# Reshaping a minibinder for a manganese transport regulator

The starting design is a 63-residue minibinder that lays three helices against a manganese transport regulator from Eubacteriales.

Starting binder: SSPEEAEDEEADLELDAEEAEMGNPNGMSKARRRKIRRAARRVMRSVKQGGEPVEALREAMAA

Target: MKLRRTAEDYLKTIYLLSQKAEVHGTYIAEALGVSKPTVSISLKALEQEGYLMRDENRAFCLTEAGLKIAKATYERHQTFQTLLEELGVDGKTAAADASLMEHAVSPESYEDSPLRGWQKERR

Computed backbone of the complex, before any changes:
Amino acid sequence: MKLRRTAEDYLKTIYLLSQKAEVHGTYIAEALGVSKPTVSISLKALEQEGYLMRDENRAFCLTEAGLKIAKATYERHQTFQTLLEELGVDGKTAAADASLMEHAVSPESYEDSPLRGWQKERR
Amino acid sequence: SSPEEAEDEEADLELDAEEAEMGNPNGMSKARRRKIRRAARRVMRSVKQGGEPVEALREAMAA
């Protein structure tokens, strides 16, 4: 998959869903608000690129590489959401804006910044 | 245009292309999405120069 934001959204979503249950394509489609055919294409690309695999139950599992991206994307989301909430932005708007912000900043830039781990120290 | 503006334009072109592929599930305008993404990049530049994160975001959102 060549589109970084799309990959980050999918991997983060799969990571969060996997905390609750086995992950199947219909759950991903529902969580992202994307059609099932589009999800199928994206999941095949992520699997081919080594970020995703299937387990013995045909559920999707993140590889080590996929998990790393998912967790990093989720941390950037939480940091920007916390910053917005501290400015007084309501939770729904803060989450929506944070979803854009998490992709606007490269993982490398974020990891080399004072924001790395910042939100954990404030919660 | 400044180096900051050139960087923003290049990054926005990439993300706009991805959004055209995926759609706009939040209903935000293109202009608002660009403003929010640019605010995040401004925060990063500010905090790397020693700026306080919450104040950096306040200033970036006001710009």

On helix 1, binder Glu18 hydrogen-bonds to the backbone of target Arg4, Arg5 and Thr6. Helix 2 runs from target Asp97 past Leu100, Met101 and Ala104 to Leu115. Helix 3 covers a hydrophobic patch around target Leu83, Leu84, Leu87 and Trp118.

All structures and binding outcomes here are computed predictions, not measurements. Each trial mutates the parent sequence, meaning the best binder so far.

## Trial 1

What does Arg32→Gly + Arg33→Ile + Lys48→Ala do, when the old residues respectively form a salt bridge with target Asp97, touch Leu100 and hydrogen-bond to Ser109?

Predicted affinity holds about level, and the parent sequence stays. Ile33 still meets target Leu100, while Gly32 and Ala48 lose steady contact. The lost polar links may be dispensable, or offset by a new salt bridge from binder Glu14 to target Arg5.

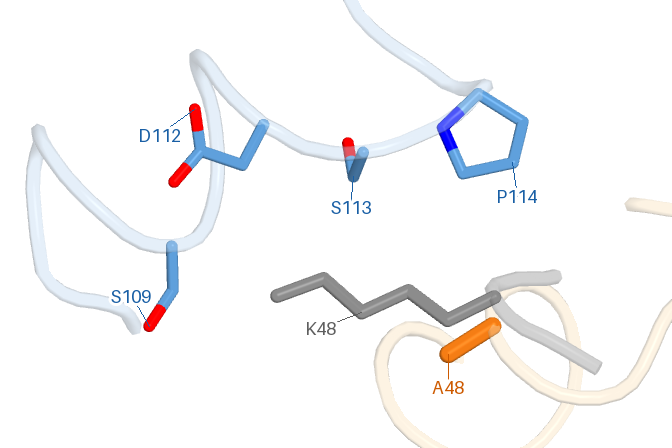
Lys48→Ala, with the old side chain gray, the new one orange, and target Ser109, Asp112, Ser113 and Pro114 blue. Dashes in these pictures mark polar contacts in a single prediction; the text counts only contacts that most of the models share.

## Trial 2

Binder Val54 nestles among target Leu83, Glu86, Leu87 and Trp118. How does Val54→Tyr fare?

Predicted affinity falls. Tyrosine keeps only the Glu86 and Leu87 contacts, suggesting that its ring is too bulky to sit where valine does.

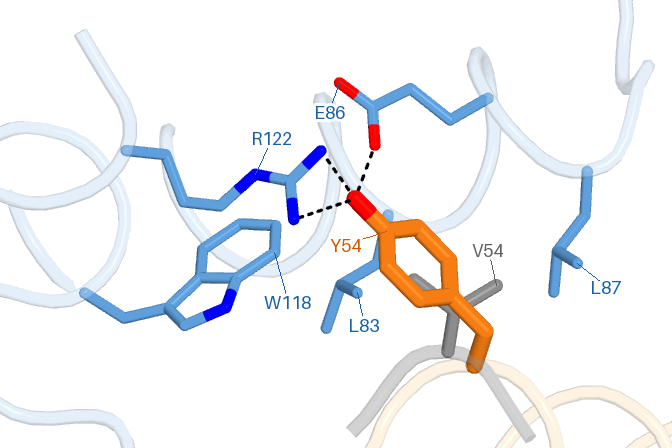
Val54→Tyr beside target Leu83, Glu86, Leu87 and Trp118.

## Trial 3

Binder Met22 touches target Thr6 and Tyr10, Arg32 pairs with target Asp97, and Ile36 rests on target Asp97, Leu100 and Met101. What follows from Met22→Leu + Arg32→Glu + Ile36→Leu?

Predicted affinity hardly moves, and the mutations are dropped. Leu22 loses target Tyr10, Leu36 loses target Leu100, and Glu32 has no steady partner. New contacts, including a salt bridge from binder Glu19 to target Arg5, may compensate.

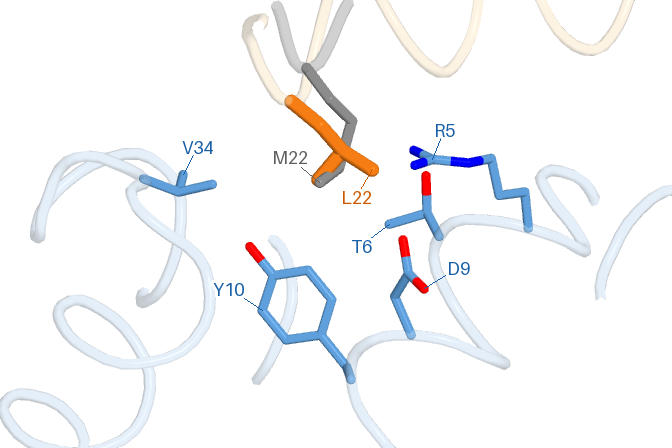
Met22→Leu near target Arg5, Thr6, Asp9 and Tyr10.

## Trial 4

Binder Glu19 only grazes target Arg5 and Leu100. What does Glu19→Asp change?

Predicted affinity rises, and Asp19 joins the parent sequence. The shorter side chain keeps its negative charge but makes no steady target contact in this model, so the contacts do not explain the gain.

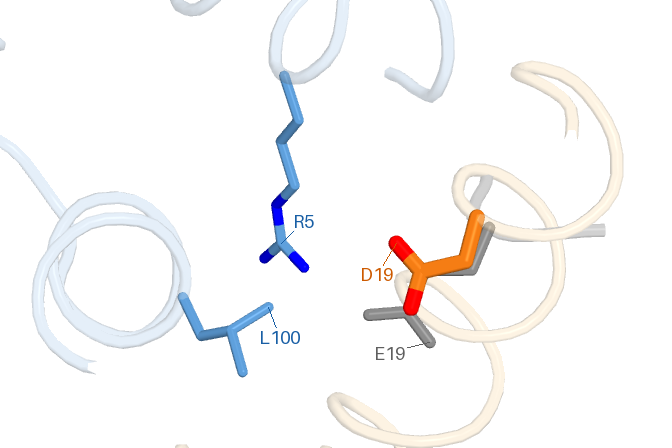
Glu19→Asp with target Arg5 and Leu100.

## Trial 5

Binder Val47, in helix 2, leans against target Pro114 and Leu115. What happens with Val47→Pro?

The result is a fall in predicted affinity. Proline holds neither contact, and neighboring Lys48 loses its hydrogen bonds to target Ser109. Lacking a backbone NH, proline probably disturbs this part of the helix.

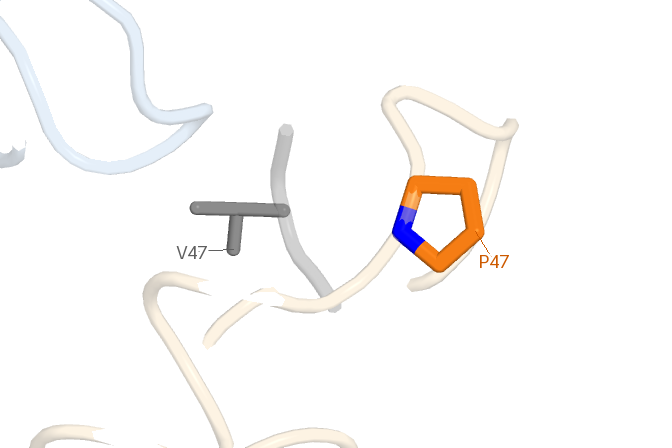
Val47→Pro, with the old binder overlaid on the new pose and no target residue near enough to draw.

## Trial 6

Binder Arg32 pairs with target Asp97, Met44 touches target Val105 and Leu115, and Leu57 meets target Leu83, Leu84 and Leu87. Where does Arg32→Tyr + Met44→Val + Leu57→Met lead?

Predicted affinity rises, and all three mutations enter the parent sequence. Tyr32 hydrogen-bonds to target Asp97 and lies against Leu100. Val44 keeps target Val105, while Met57 adds target Met101 to the three leucines. Binder Arg41 also gains a hydrogen bond to the backbone of target Ala104. A closer overall fit is plausible, though no single mutation can take the credit.

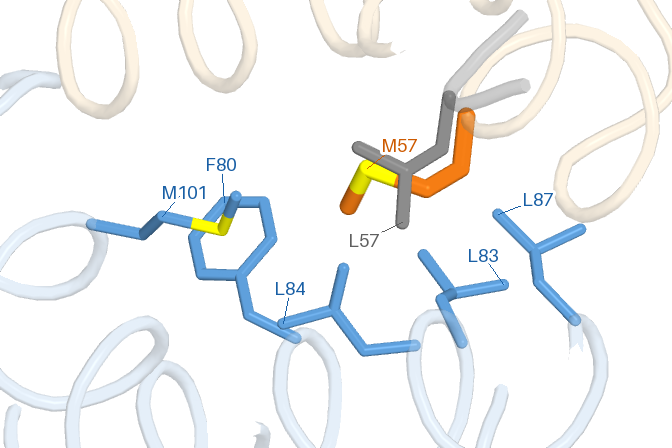
Leu57→Met among target Phe80, Leu83, Leu84, Leu87 and Met101.

## Trial 7

Binder Ile36 covers target Asp97, Leu100 and Met101, Val43 brushes target Leu83 and Leu115, and Lys48 hydrogen-bonds to target Ser109. How does Ile36→Asn + Val43→Met + Lys48→Arg compare?

With predicted affinity about the same, the parent sequence stands. Asn36 keeps isoleucine's partners, Met43 settles onto target Leu83 and Leu115, and Arg48 forms a salt bridge with target Asp112. The cost of placing polar asparagine against hydrophobic residues may cancel any gains.

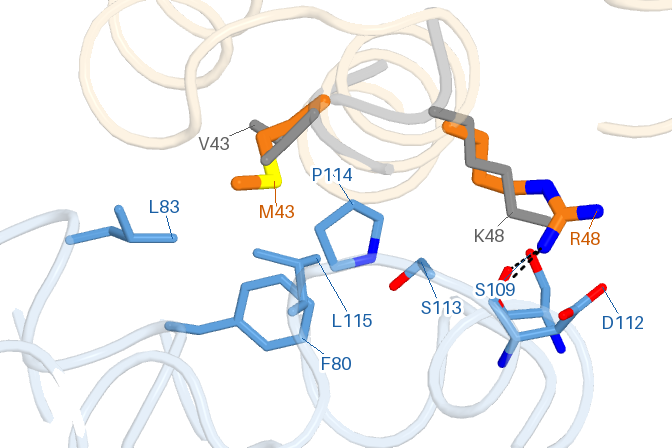
Lys48→Arg + Val43→Met with target Leu83, Ser109, Asp112 and Leu115.

## Trial 8

Binder Glu18 hydrogen-bonds to the target backbone from Arg4 to Thr6, Gly23 skims target Arg5, and Met61 touches target Leu84. What comes of Glu18→Asp + Gly23→Trp + Met61→Trp?

Predicted affinity falls sharply. Trp23 reaches target Leu100 and Trp61 spreads over target Leu84, Leu87 and Met101, but Asp18 loses glutamate's hydrogen bonds. Aspartate may be too short to reach, although either bulky tryptophan could share the blame.

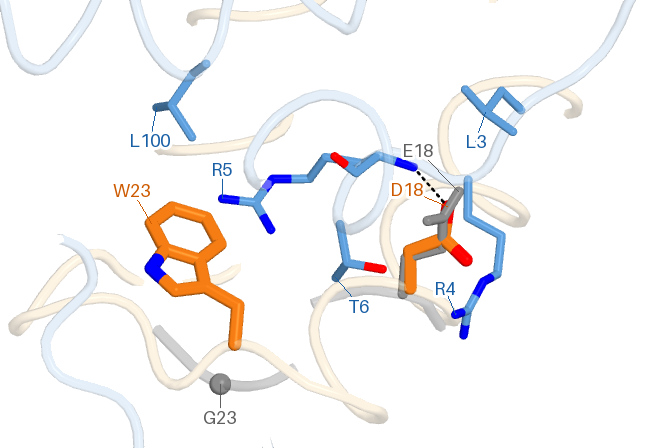
Glu18→Asp + Gly23→Trp near target Leu3, Arg4, Arg5, Thr6 and Leu100.

## Trial 9

Binder Val43 makes only glancing contact with target Leu83 and Leu115. What is the effect of Val43→Ala?

It lowers predicted affinity. Ala43 has no steady target contact, and binder Glu18 loses hydrogen bonds to target Arg4 and Thr6. Valine's bulk may help position the binder's helices.

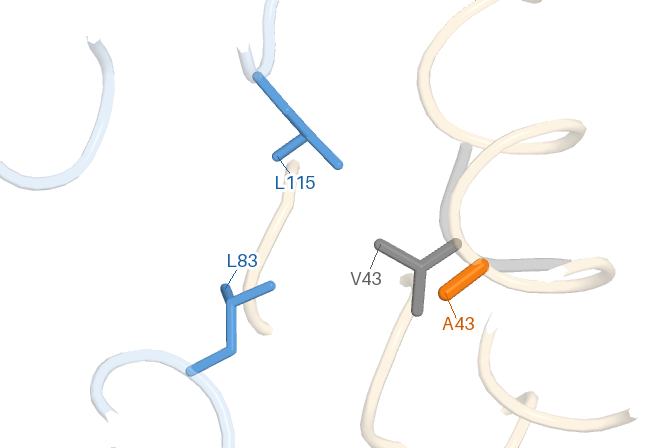
Val43→Ala opposite target Leu83 and Leu115.

## Trial 10

Binder Arg41 hydrogen-bonds to the backbone of target Ala104 and rests against Ala104 and Val105. How does Arg41→Tyr do?

Predicted affinity falls steeply. Tyrosine retains the Ala104 interactions but loses Val105, and binder helix 1 sheds contacts with target Leu3, Arg4 and Arg5. A rigid ring may fit less well than arginine's flexible, charged chain.

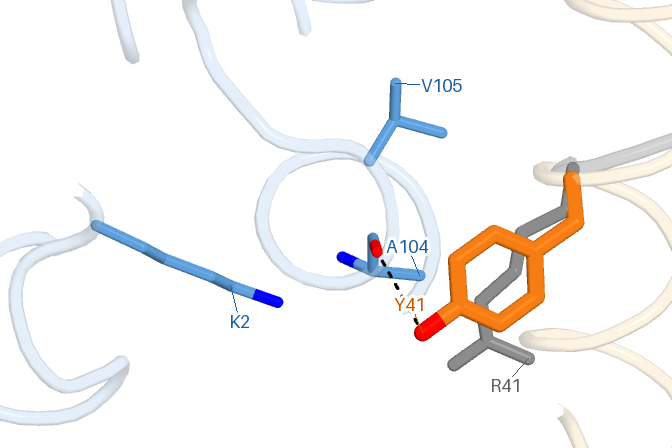
Arg41→Tyr beside target Lys2, Ala104 and Val105.

## Trial 11

Binder Val54 now touches target Glu86 and Trp118. What does Val54→Ile bring?

Predicted affinity is essentially unchanged, so valine stays. Isoleucine meets the same partners. Given the earlier tyrosine result, this site seems to accept a little extra bulk but not a large ring.

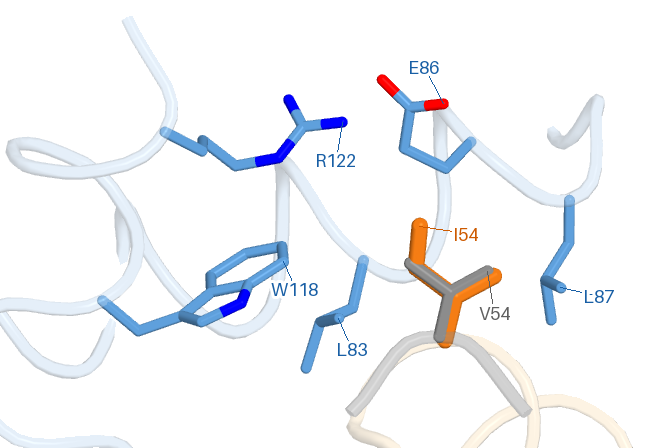
Val54→Ile with target Leu83, Glu86, Leu87 and Trp118.

## Trial 12

Binder Tyr32 hydrogen-bonds to target Asp97, Arg33 touches target Leu100, and Arg41 engages target Ala104 and Val105. What results from Tyr32→Phe + Arg33→Leu + Arg41→Gln?

There is a large fall in predicted affinity. Phe32, lacking the hydroxyl, loses its hydrogen bond. Leu33 keeps target Leu100, and Gln41 keeps target Ala104 but not Val105. The lost contacts or reduced positive charge could be responsible, but the mutations' effects cannot be separated.

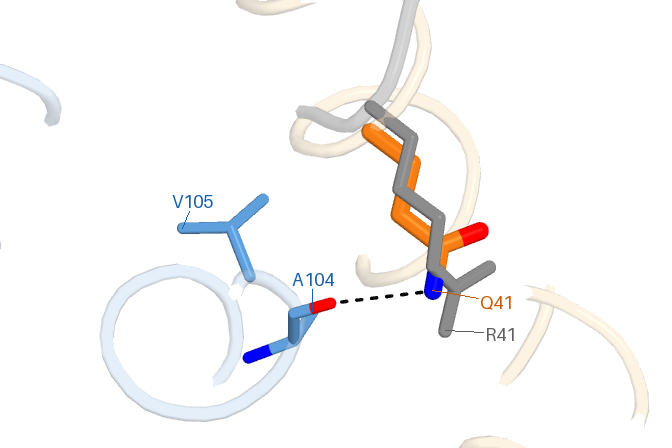
Arg41→Gln against target Ala104 and Val105.

## Trial 13

Binder Arg37 lies across target Leu100 and Ala104, close to the like charge of target Arg5. Which way does Arg37→Gln go?

Predicted affinity falls a long way. Glutamine keeps both contacts and adds a hydrogen bond to the backbone of target Leu100, so local contacts do not explain the loss. Binder Leu15 and Glu18 lose contacts, suggesting that arginine helps keep helix 1 seated.

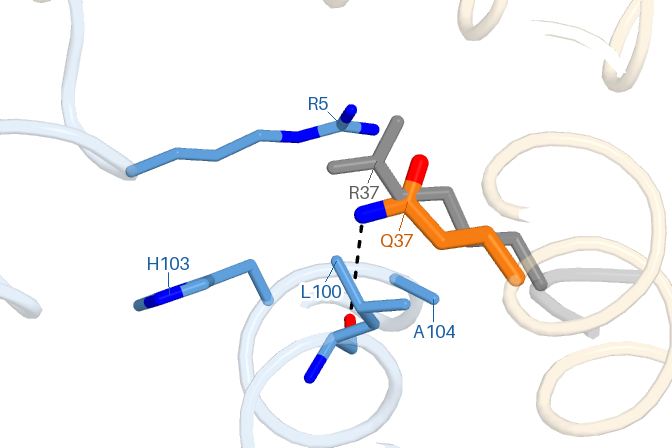
Arg37→Gln near target Arg5, Leu100, His103 and Ala104.

## Trial 14

What about Arg41→Met, replacing the arginine that hydrogen-bonds to target Ala104 and touches Val105?

Predicted affinity falls. Methionine cannot donate that bond and only brushes both residues. Yet tyrosine keeps the bond and fares worse, so arginine's advantage probably also involves its charge or its reach to Val105.

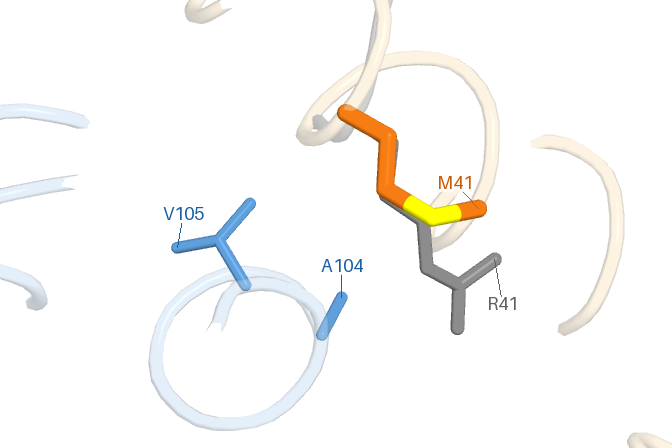
Arg41→Met next to target Ala104 and Val105.

## Trial 15

Binder Leu15 sits against target Arg5 and His103. How does Leu15→Arg turn out?

Predicted affinity falls. Arg15 merely skims target Lys2 and Arg5, and binder Glu18 loses some backbone hydrogen bonds. Repulsion from this positively charged stretch is a likely cause.

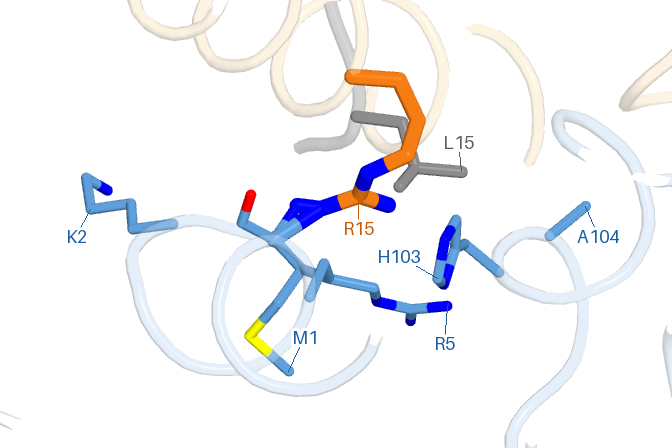
Leu15→Arg near target Lys2, Arg5 and His103.

## Trial 16

Binder Met61 touches target Leu84. What does Met61→Leu do?

Little changes in predicted affinity, and methionine stays. Leucine only grazes target Leu84 and Leu87, while binder Val54 regains target Leu87, perhaps balancing the looser contact.

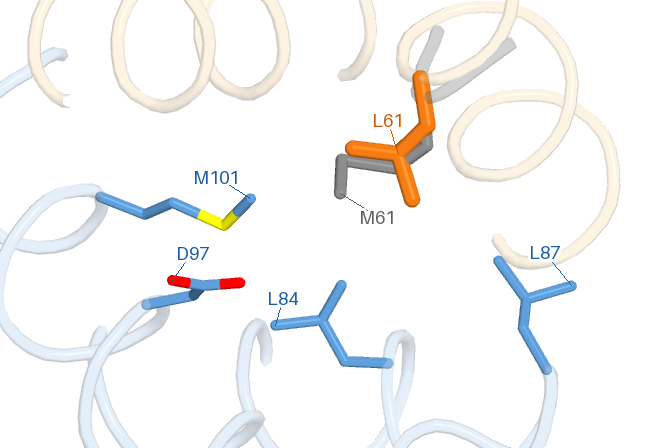
Met61→Leu with target Leu84, Leu87, Asp97 and Met101.

## What this target wants

The best design carries Glu19→Asp + Arg32→Tyr + Met44→Val + Leu57→Met. Its predicted affinity is far above the starting design's, and its interface is modelled with confidence.

Final binder: SSPEEAEDEEADLELDAEDAEMGNPNGMSKAYRRKIRRAARRVVRSVKQGGEPVEAMREAMAA

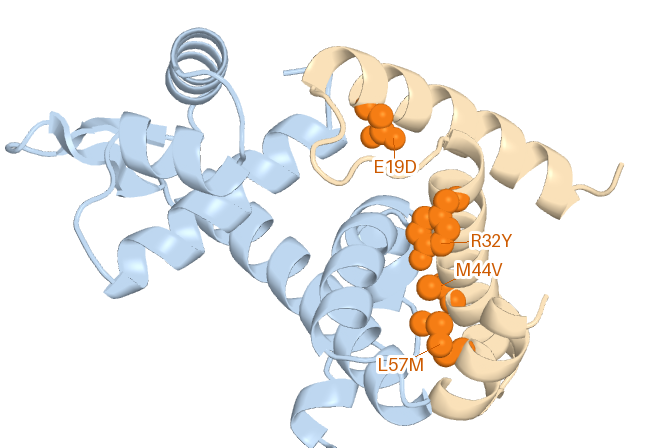
The final complex, with the target pale blue, the binder pale orange and the mutated side chains as orange spheres.

On binder helix 1, the predictions favor acidic residues facing the target's basic N-terminal stretch: Glu18 reaches its backbone, and Asp19 pairs with target Arg5 in the final model. Nonpolar Leu15 and Met22 flank them.

On helix 2, they favor arginine at 37 and 41, and nonpolar bulk such as valine at 43 and 47. Tyr32, bonding to target Asp97, and Val44, against target Val105, are supported as a set with Met57. On helix 3, that methionine covers the target's leucine patch, while position 54 suits valine or isoleucine and 61 accepts methionine or leucine.

The predictions argue against arginine at 15, alanine at 43, proline at 47, tyrosine at 54, and replacing Arg37 or Arg41. They also disfavor shortening Glu18 while adding tryptophans at 23 and 61, despite the extra contacts those rings make.